# Editing an antibody Fv against a PIN domain protein

The target is a PIN domain-containing protein from an Acidobacteriota bacterium.

Target sequence: MKVHVLDANALYRFLTGGPGAEAVGRLFKGARDAEQPLRMSVVNWGEVYYTIARAQGFTETAKIMERVKLLPLAILEAGEAVTTRAAKLKAGYGLHYADCFAAATTPAGGVLVTSDTKDFKRIPGLRILSLPEHTGQSRGS

Starting Fv, with the heavy chain (HC) and light chain (LC) each numbered sequentially: VH: EVKLEESGGGLVQPGGSLKLSCAASGFTLNYPYMSWVRQTPDKRLELVAATRLATDASYYPDSVKGRFTISRDRAKNTLYLQMSSLKSEDTAMYYCTRVNYKREDRRSYWGQGTLVTVSA VL: DIVMTQSQKFMSTSVGDRVTVTCKASQNLWKELAWYQQKPGQSPKGLIYSASNRFSGVPDRFIGSGSGTDFTLTISNVQSGDLAEYFCQQDFFGIYTFGAGTKLELK

Folding the sequences together gives this model.
Amino acid sequence: MKVHVLDANALYRFLTGGPGAEAVGRLFKGARDAEQPLRMSVVNWGEVYYTIARAQGFTETAKIMERVKLLPLAILEAGEAVTTRAAKLKAGYGLHYADCFAAATTPAGGVLVTSDTKDFKRIPGLRILSLPEHTGQSRGS
Amino acid sequence: EVKLEESGGGLVQPGGSLKLSCAASGFTLNYPYMSWVRQTPDKRLELVAATRLATDASYYPDSVKGRFTISRDRAKNTLYLQMSSLKSEDTAMYYCTRVNYKREDRRSYWGQGTLVTVSA
Amino acid sequence: DIVMTQSQKFMSTSVGDRVTVTCKASQNLWKELAWYQQKPGQSPKGLIYSASNRFSGVPDRFIGSGSGTDFTLTISNVQSGDLAEYFCQQDFFGIYTFGAGTKLELK
Repeated sequence: MKVHVLDANALYRFLTGGPGAEAVGRLFKGARDAEQPLRMSVVNWGEVYYTIARAQGFTETAKIMERVKLLPLAILEAGEAVTTRAAKLKAGYGLHYADCFAAATTPAGGVLVTSDTKDFKRIPGLRILSLPEHTGQSRGS
Repeated sequence: EVKLEESGGGLVQPGGSLKLSCAASGFTLNYPYMSWVRQTPDKRLELVAATRLATDASYYPDSVKGRFTISRDRAKNTLYLQMSSLKSEDTAMYYCTRVNYKREDRRSYWGQGTLVTVSA
Repeated sequence: DIVMTQSQKFMSTSVGDRVTVTCKASQNLWKELAWYQQKPGQSPKGLIYSASNRFSGVPDRFIGSGSGTDFTLTISNVQSGDLAEYFCQQDFFGIYTFGAGTKLELK
């Protein structure tokens, strides 16, 4: 099974039931069934955390994120090696720095799951699974 | 061939501690989702601890949070439940459980249970 | 938290009958519901996962259905070995909440 890496928006949409939530849910079920977790950079995890916290406050966020711990999702630390890869992507392609961590966390042969395909397409060789939208909506960011 | 065997239950006074063990055979504890579920004398089932071993994440309901800790020993292929500050409400049969969703063996696995009695 | 309600504590049936056990959730589960069987003196056994999928070795006469908040387990052609207690269970990737159970008894 290919390694799937989630960016912040992919996880956020799953947690809130937004556009693409069913597609991410199917990926989680596949990861559970294969006993091979999806992956996410700790930097993008932090983005989900503060996004929920701004909407619902810290107490509710702590409850939500505690339940998320049991998703088949591995949170990968941002050590020097992955940070250097992210920094090179930032310098070379000009994506937002947190997005560079999502790309840098995606291994060769892996797939980045995102709704923001336009920015990530600037990175040569990065495989992308684009999250679908409802009729009349398009996602480029 | 997959077997789960709980042990370590017994009689303990309120405020006491016990450590339950769940020995696994027929699979390794690499990436299974594992949990402890208890059944109280009135037959109600309640999750008391869960862990996703691949990510080393753990979950506890409010009824036991801060008092129970799930852990594992990979060398012994064993899952543990450390229980402290025990209350009479904790009297139950304790099961360790796993669900396998792979096509060739989609099963839920439960041990035989180990009885914990908390009584003065 | 999510409350799972099995409104019938006991149900009477005869061998060969069709029986339907119901379960209602306090929140939308989509299809994240399981059914368990427990015979006297035994550990629980999984029957159904994701509302309608049978675990391995579960006979075709056990039929799960429903989505959202309303779920059923139908047992067709009841056998004497089916006289047991049945629990519904919400499953959010391993965070379990159980109903109080429905005991199936012989008339």

All structures and binding effects here are computed predictions that only experiments could confirm.

## Trial 1: HC Y33R and LC I95P

A quick pass on HC Y33R with LC I95P predicts much weaker binding than the starting design. HC Y33, in CDR-H1, lies against the target's L70, and LC I95, in CDR-L3, touches both R67 and L70. The variant has no reliable docked position, so its new contacts cannot be read.

Arginine brings charge beside a hydrophobic leucine, while proline shortens the side chain and constrains the loop. Either could spoil the fit around L70. The starting Fv remains the working design.

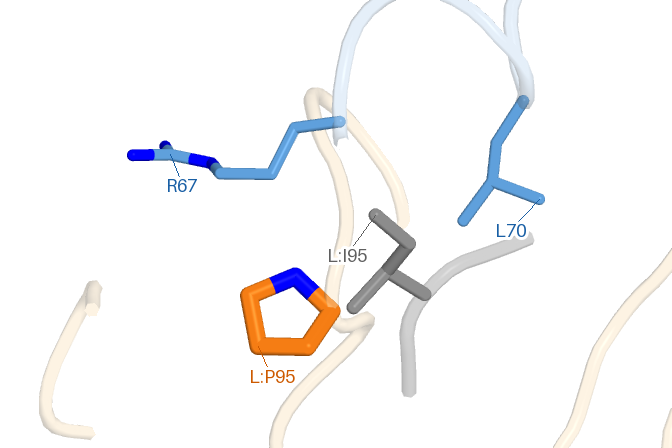
LC I95P near target R67 and L70, with the old side chain in gray, the new one in orange and target residues in blue. Here and below, any dashes link polar atoms that lie close in one sampled model; a bond that most other predictions lack is treated as absent in the text.

## Trial 2: HC Y33Q and HC Y59N

The predicted verdict on HC Y33Q with HC Y59N is that binding worsens sharply. Both tyrosines, Y33 in CDR-H1 and Y59 in CDR-H2, rest on target L70. With amides in their place, the complex again cannot be modelled with confidence.

Small polar groups cover a leucine less well than aromatic rings, which may explain the loss, though the paired edits cannot be judged separately. Both tyrosines stay.

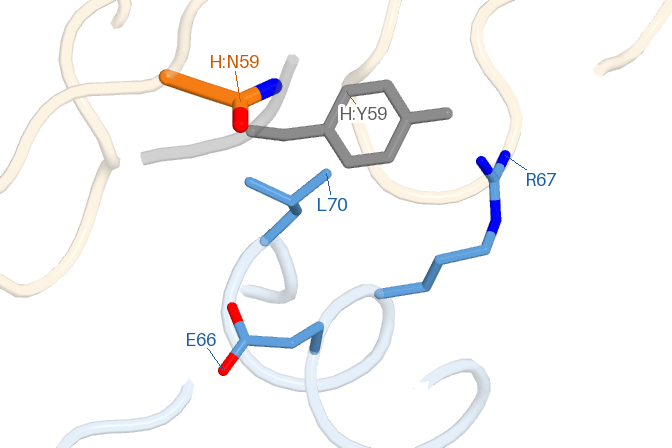
HC Y59N beside target E66, R67 and L70.

## Trial 3: LC I95W

The LC I95W variant probably binds the target better. Isoleucine touches target R67 and L70, whereas tryptophan touches only R67, and nearby LC F93 picks up L70. LC W30 gains a hydrogen bond to target E22. Less favorably, HC R106 comes close to the like-charged target R32, and HC R52 loses its hydrogen bond to the backbone of target L71.

An indole offers a broad face to an arginine, but with so many contacts moving, the benefit may come from the wider adjustment. LC I95W joins the working design.

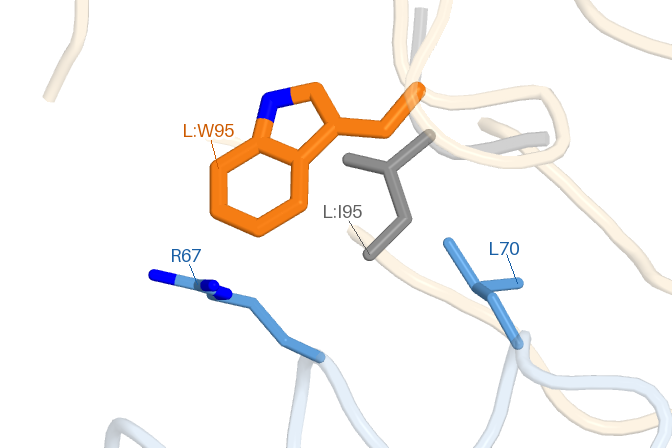
LC I95W beside target R67 and L70.

## Trial 4: HC R52I

HC R52I leaves the predicted hold on the target far looser than in the working design. R52, in CDR-H2, lies across target L70 and P72, where a helix gives way to a loop. The isoleucine variant finds no dependable binding position.

Hydrophobic neighbors might seem to invite isoleucine, but it is short and branched. Arginine has a long, flexible stem and a polar tip that can reach backbone carbonyls, and the site may need that combination. R52 is kept.

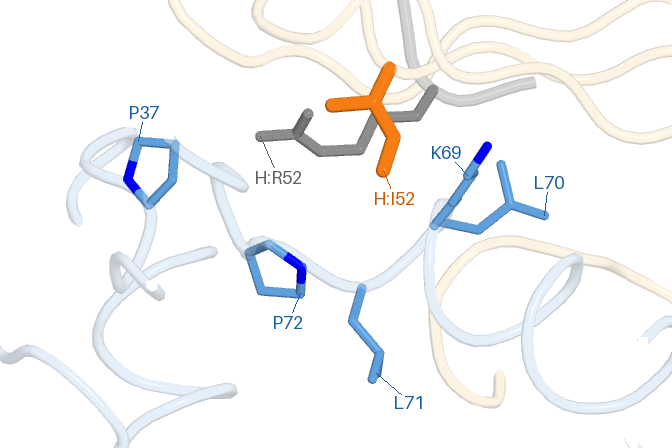
HC R52I with target P37, K69, L70, L71 and P72.

## Trial 5: HC Y101I

On a quick pass, HC Y101I seems to hurt predicted binding. Y101, in CDR-H3, sits against the target's helical R32 and D33, and isoleucine still touches both. Elsewhere, the salt bridges from HC K65 to target E66 and from HC R106 to target D33 break, as does the LC W30 hydrogen bond to target E22.

New contacts, including a salt bridge between HC D62 and target K63, apparently do not compensate. A flat ring with a hydroxyl probably suits this charged surface better than an aliphatic group. The edit is dropped.

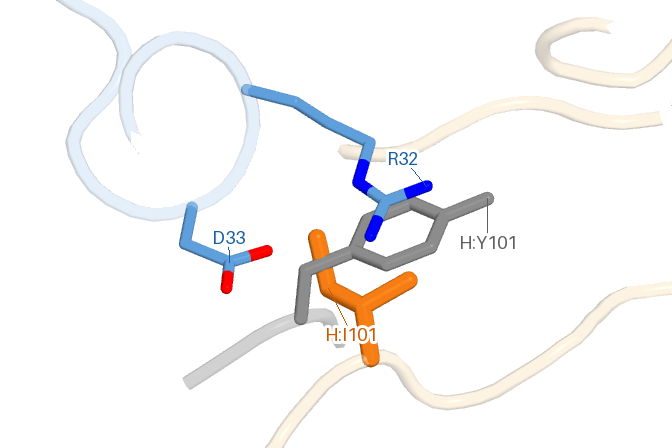
HC Y101I against target R32 and D33.

## Trial 6: HC R52M and LC W30I

For HC R52M with LC W30I, the computed verdict is much poorer binding. Methionine preserves arginine's contacts with target L70 and P72. In CDR-L1, W30 lies against target A21 and E22 and hydrogen-bonds to E22, while isoleucine makes no lasting contact. LC F92 also lets go of target R67, and LC F93 of L70.

Methionine mimics arginine's stem without its charged tip, and isoleucine lacks tryptophan's reach and hydrogen-bond donor. Either loss could matter, and neither edit is carried forward.

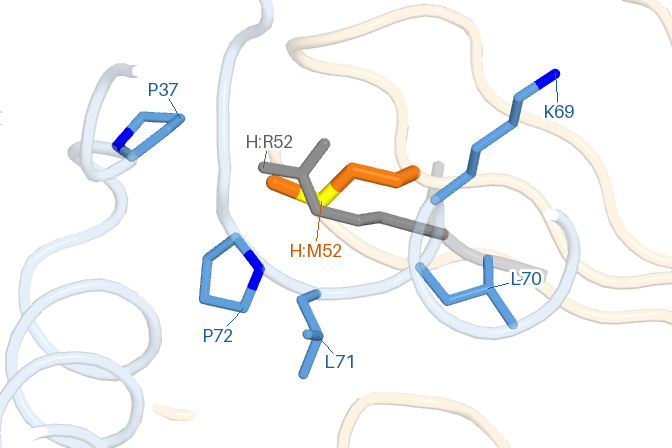
HC R52M with target P37, K69, L70, L71 and P72.

## Trial 7: HC Y101M

The HC Y101M variant is predicted to bind far worse. Where tyrosine sits firmly on target R32 and D33, methionine only grazes them. HC R106 moves away from R32 but also loses its salt bridge to D33, and the LC W30 hydrogen bond to target E22 disappears.

Both a branched and a flexible nonpolar replacement have now fallen short, suggesting that the tyrosine ring helps seat CDR-H3 on this helix. Y101 stays.

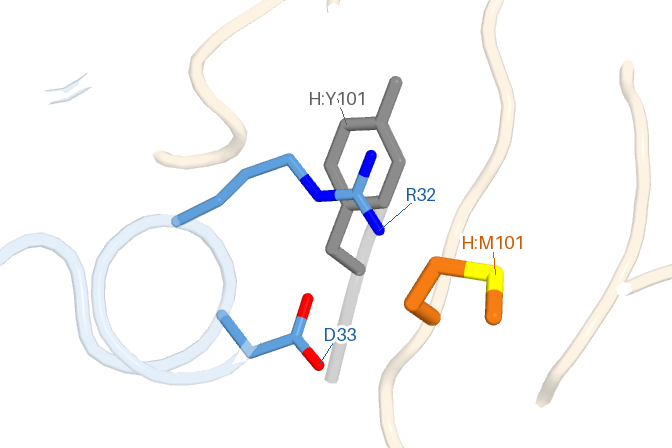
HC Y101M against target R32 and D33.

## Trial 8: LC W30Y and LC E32D

Together, LC W30Y and LC E32D tighten the modelled hold on the target. Within CDR-L1, Y30 gives up tryptophan's contacts with target A21 and E22. The shorter D32 keeps glutamate's salt bridge to target K29 but no longer packs against it.

HC R52 gains a hydrogen bond to the backbone of target L70 and a contact with L71, and HC A54 meets target P37. Meanwhile HC Y31 leaves target E35, and HC Y33 loses its contact with target R32 and its hydrogen bond to the L70 backbone. The local contacts do not explain the gain, which may reflect better seating of the heavy chain. Both edits join LC W95 in the working design.

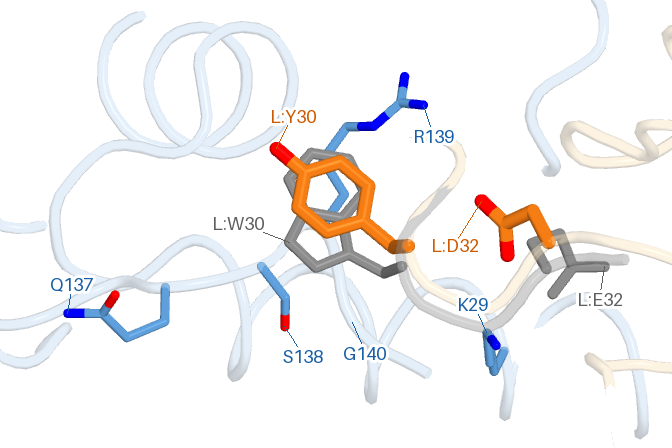
LC W30Y and LC E32D, with the old binder laid onto the new pose, near target K29 and Q137 to G140.

## Trial 9: HC R52G

A quick look at HC R52G suggests a large drop in predicted binding. Arginine hydrogen-bonds to the backbone of target L70 and lies against L71 and P72, while glycine scarcely reaches L70. The binder shifts: HC L53 meets target E35 and P72, HC Y33 meets target R32, and HC T55 leaves target P37 and A74.

Removing the side chain probably leaves a gap that this rearrangement cannot make up for. The working design is unchanged.

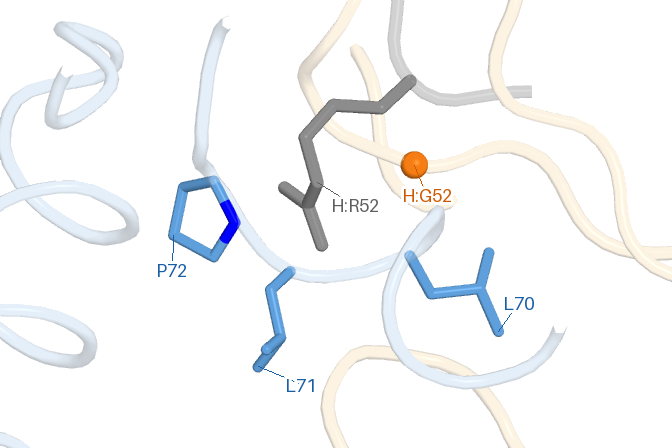
HC R52G beside target L70, L71 and P72.

## Trial 10: HC P32R and LC W95Y

The predicted verdict on HC P32R with LC W95Y is weaker binding. In CDR-H1, proline only brushes the target's loop residue E35, whereas arginine packs against it and forms a salt bridge. LC Y95 contacts target R67 as tryptophan does, and HC R52 adds a contact with target L70.

These contacts look favorable and do not account for the result. An exposed salt bridge can be worth little, since both charges give up water to form it, but the smaller ring at LC 95 could equally be responsible. Neither edit is kept.

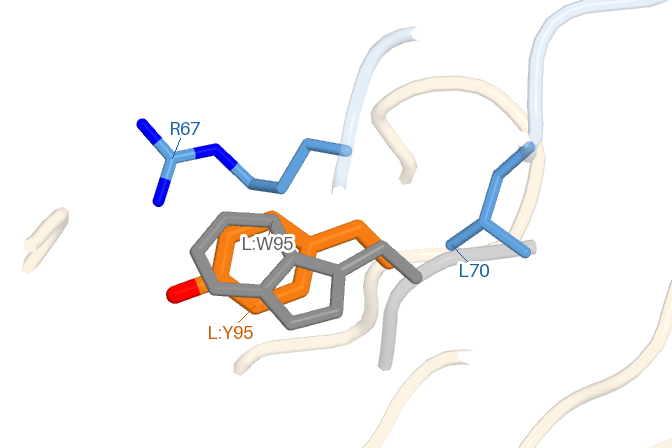
LC W95Y beside target R67 and L70.

## Trial 11: LC Y30Q

The LC Y30Q variant probably binds about as well as the working design. Neither tyrosine nor glutamine keeps a stable contact with the target in this pose. A side chain that contributes little to the interface can plausibly trade a ring for an amide at little cost. With no predicted advantage to switching, Y30 stays.

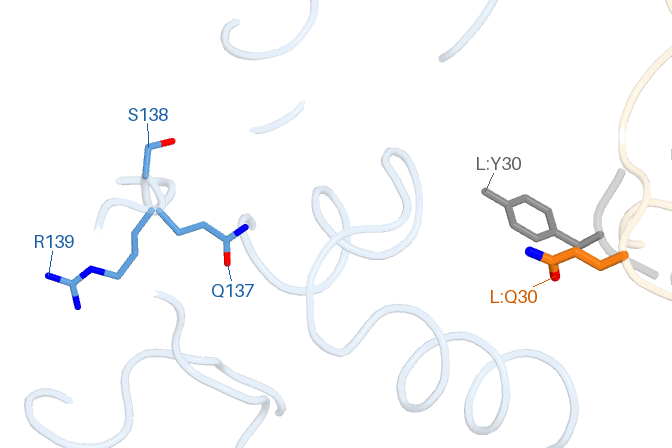
LC Y30Q with target Q137, S138 and R139.

## Trial 12: HC R52N

HC R52N leaves the expected hold on the target looser. Asparagine only skims target K69, L70 and L71, losing arginine's hydrogen bond to the L70 backbone and its contact with P72. HC A54 and T55 also lose their target contacts.

HC Y33 takes over the hydrogen bond to L70 and meets target R32, and LC Y30 reaches target E22, which may soften the loss. Polarity without length appears insufficient here, so R52 is retained.

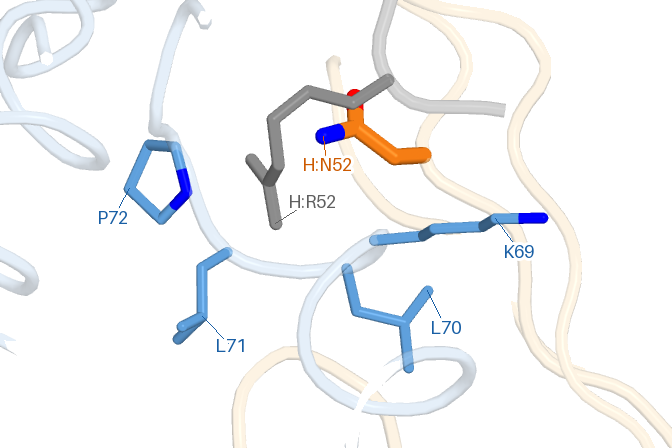
HC R52N beside target K69, L70, L71 and P72.

## Trial 13: HC P32G and LC W95I

A quick pass on HC P32G with LC W95I points to stronger predicted binding. Proline hardly touches target E35, but glycine hydrogen-bonds to it through the backbone. LC I95, the starting residue, again touches both target R67 and L70, where tryptophan touches only R67.

The pose shifts. HC Y31 meets target E35, and HC Y33 regains target R32 and the hydrogen bond to the L70 backbone. HC R52 gives up that bond and its L71 contact, and HC A54 leaves target P37.

Glycine has the backbone NH that proline lacks and may let CDR-H1 settle closer, though neither edit is tested alone in this background. Since tryptophan scores a gain in trial 3, the preference at LC 95 may depend on its surroundings. Both edits enter the working design.

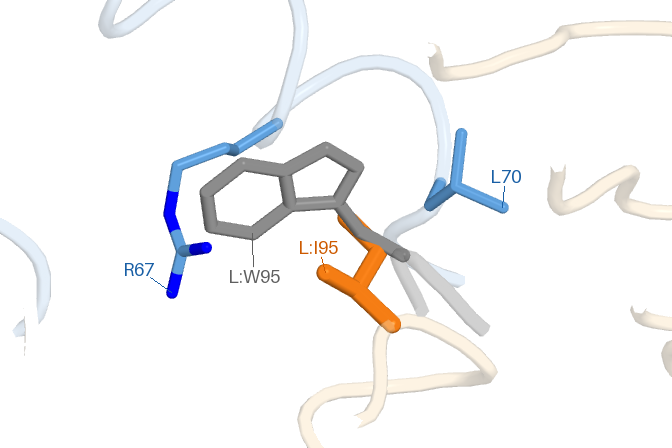
LC W95I beside target R67 and L70.

## Trial 14: HC Y59N and HC R106N

With HC Y59N and HC R106N, the computed verdict is far weaker binding. Y59 spans target E66, R67 and L70, while asparagine reaches only L70. In CDR-H3, N106 escapes arginine's closeness to target R32 but forfeits the salt bridge to target D33.

HC R98 now pairs with D33, and HC Y101 gains hydrogen bonds to R32 and D33. However, HC G32 loses target E35, LC Y30 loses E22 and LC F93 loses L70. Reduced coverage of the target probably outweighs the relief from repulsion, though the cost cannot be assigned to either edit. Both are discarded.

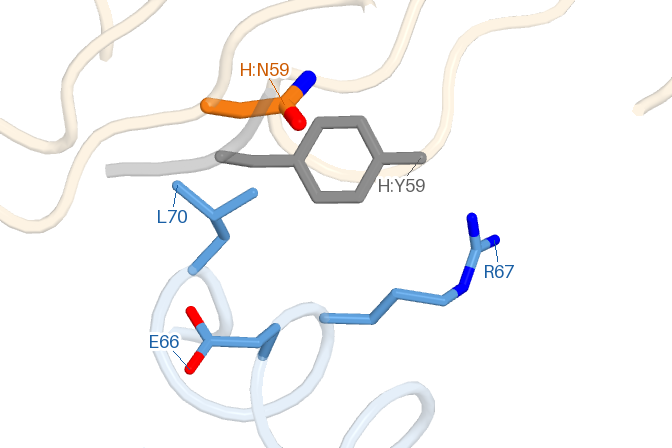
HC Y59N beside target E66, R67 and L70.

## The best design and what the target wants

The best design is the one from trial 13. It differs from the start by HC P32G, LC W30Y and LC E32D, has a confidently modelled interface and is predicted to bind far better.

Final sequences: VH: EVKLEESGGGLVQPGGSLKLSCAASGFTLNYGYMSWVRQTPDKRLELVAATRLATDASYYPDSVKGRFTISRDRAKNTLYLQMSSLKSEDTAMYYCTRVNYKREDRRSYWGQGTLVTVSA VL: DIVMTQSQKFMSTSVGDRVTVTCKASQNLYKDLAWYQQKPGQSPKGLIYSASNRFSGVPDRFIGSGSGTDFTLTISNVQSGDLAEYFCQQDFFGIYTFGAGTKLELK

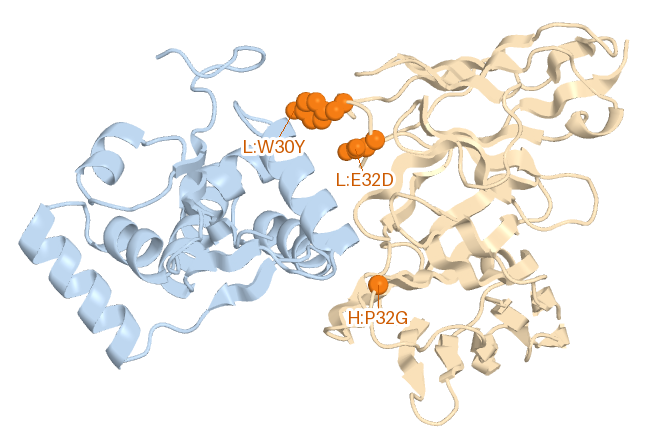
The final complex, with the target in pale blue, the binder in pale orange and side chains that differ from the start as orange spheres.

The predictions favor aromatic and hydrophobic cover around target R67, L70, L71 and P72, supplied by HC Y33 and Y59 and by LC F92 and F93. LC 95 can be isoleucine or tryptophan, depending on context. Arginine is favored at HC 52 and tyrosine at HC 101, against target R32 and D33. These have the clearest support, since every single replacement tried at either position lowers predicted binding.

Around that core, the favored design pairs LC D32 with target K29, HC K65 with target E66 and HC R106 with target D33, while the backbone of HC G32 meets target E35. LC 30 accepts tyrosine or glutamine about equally.

The predictions argue against shortening HC R52, putting nonpolar chains in place of HC Y101, or combining edits that thin the cover over target L70. They also caution against judging an edit by one new salt bridge or one relieved repulsion, because contacts elsewhere often move with it.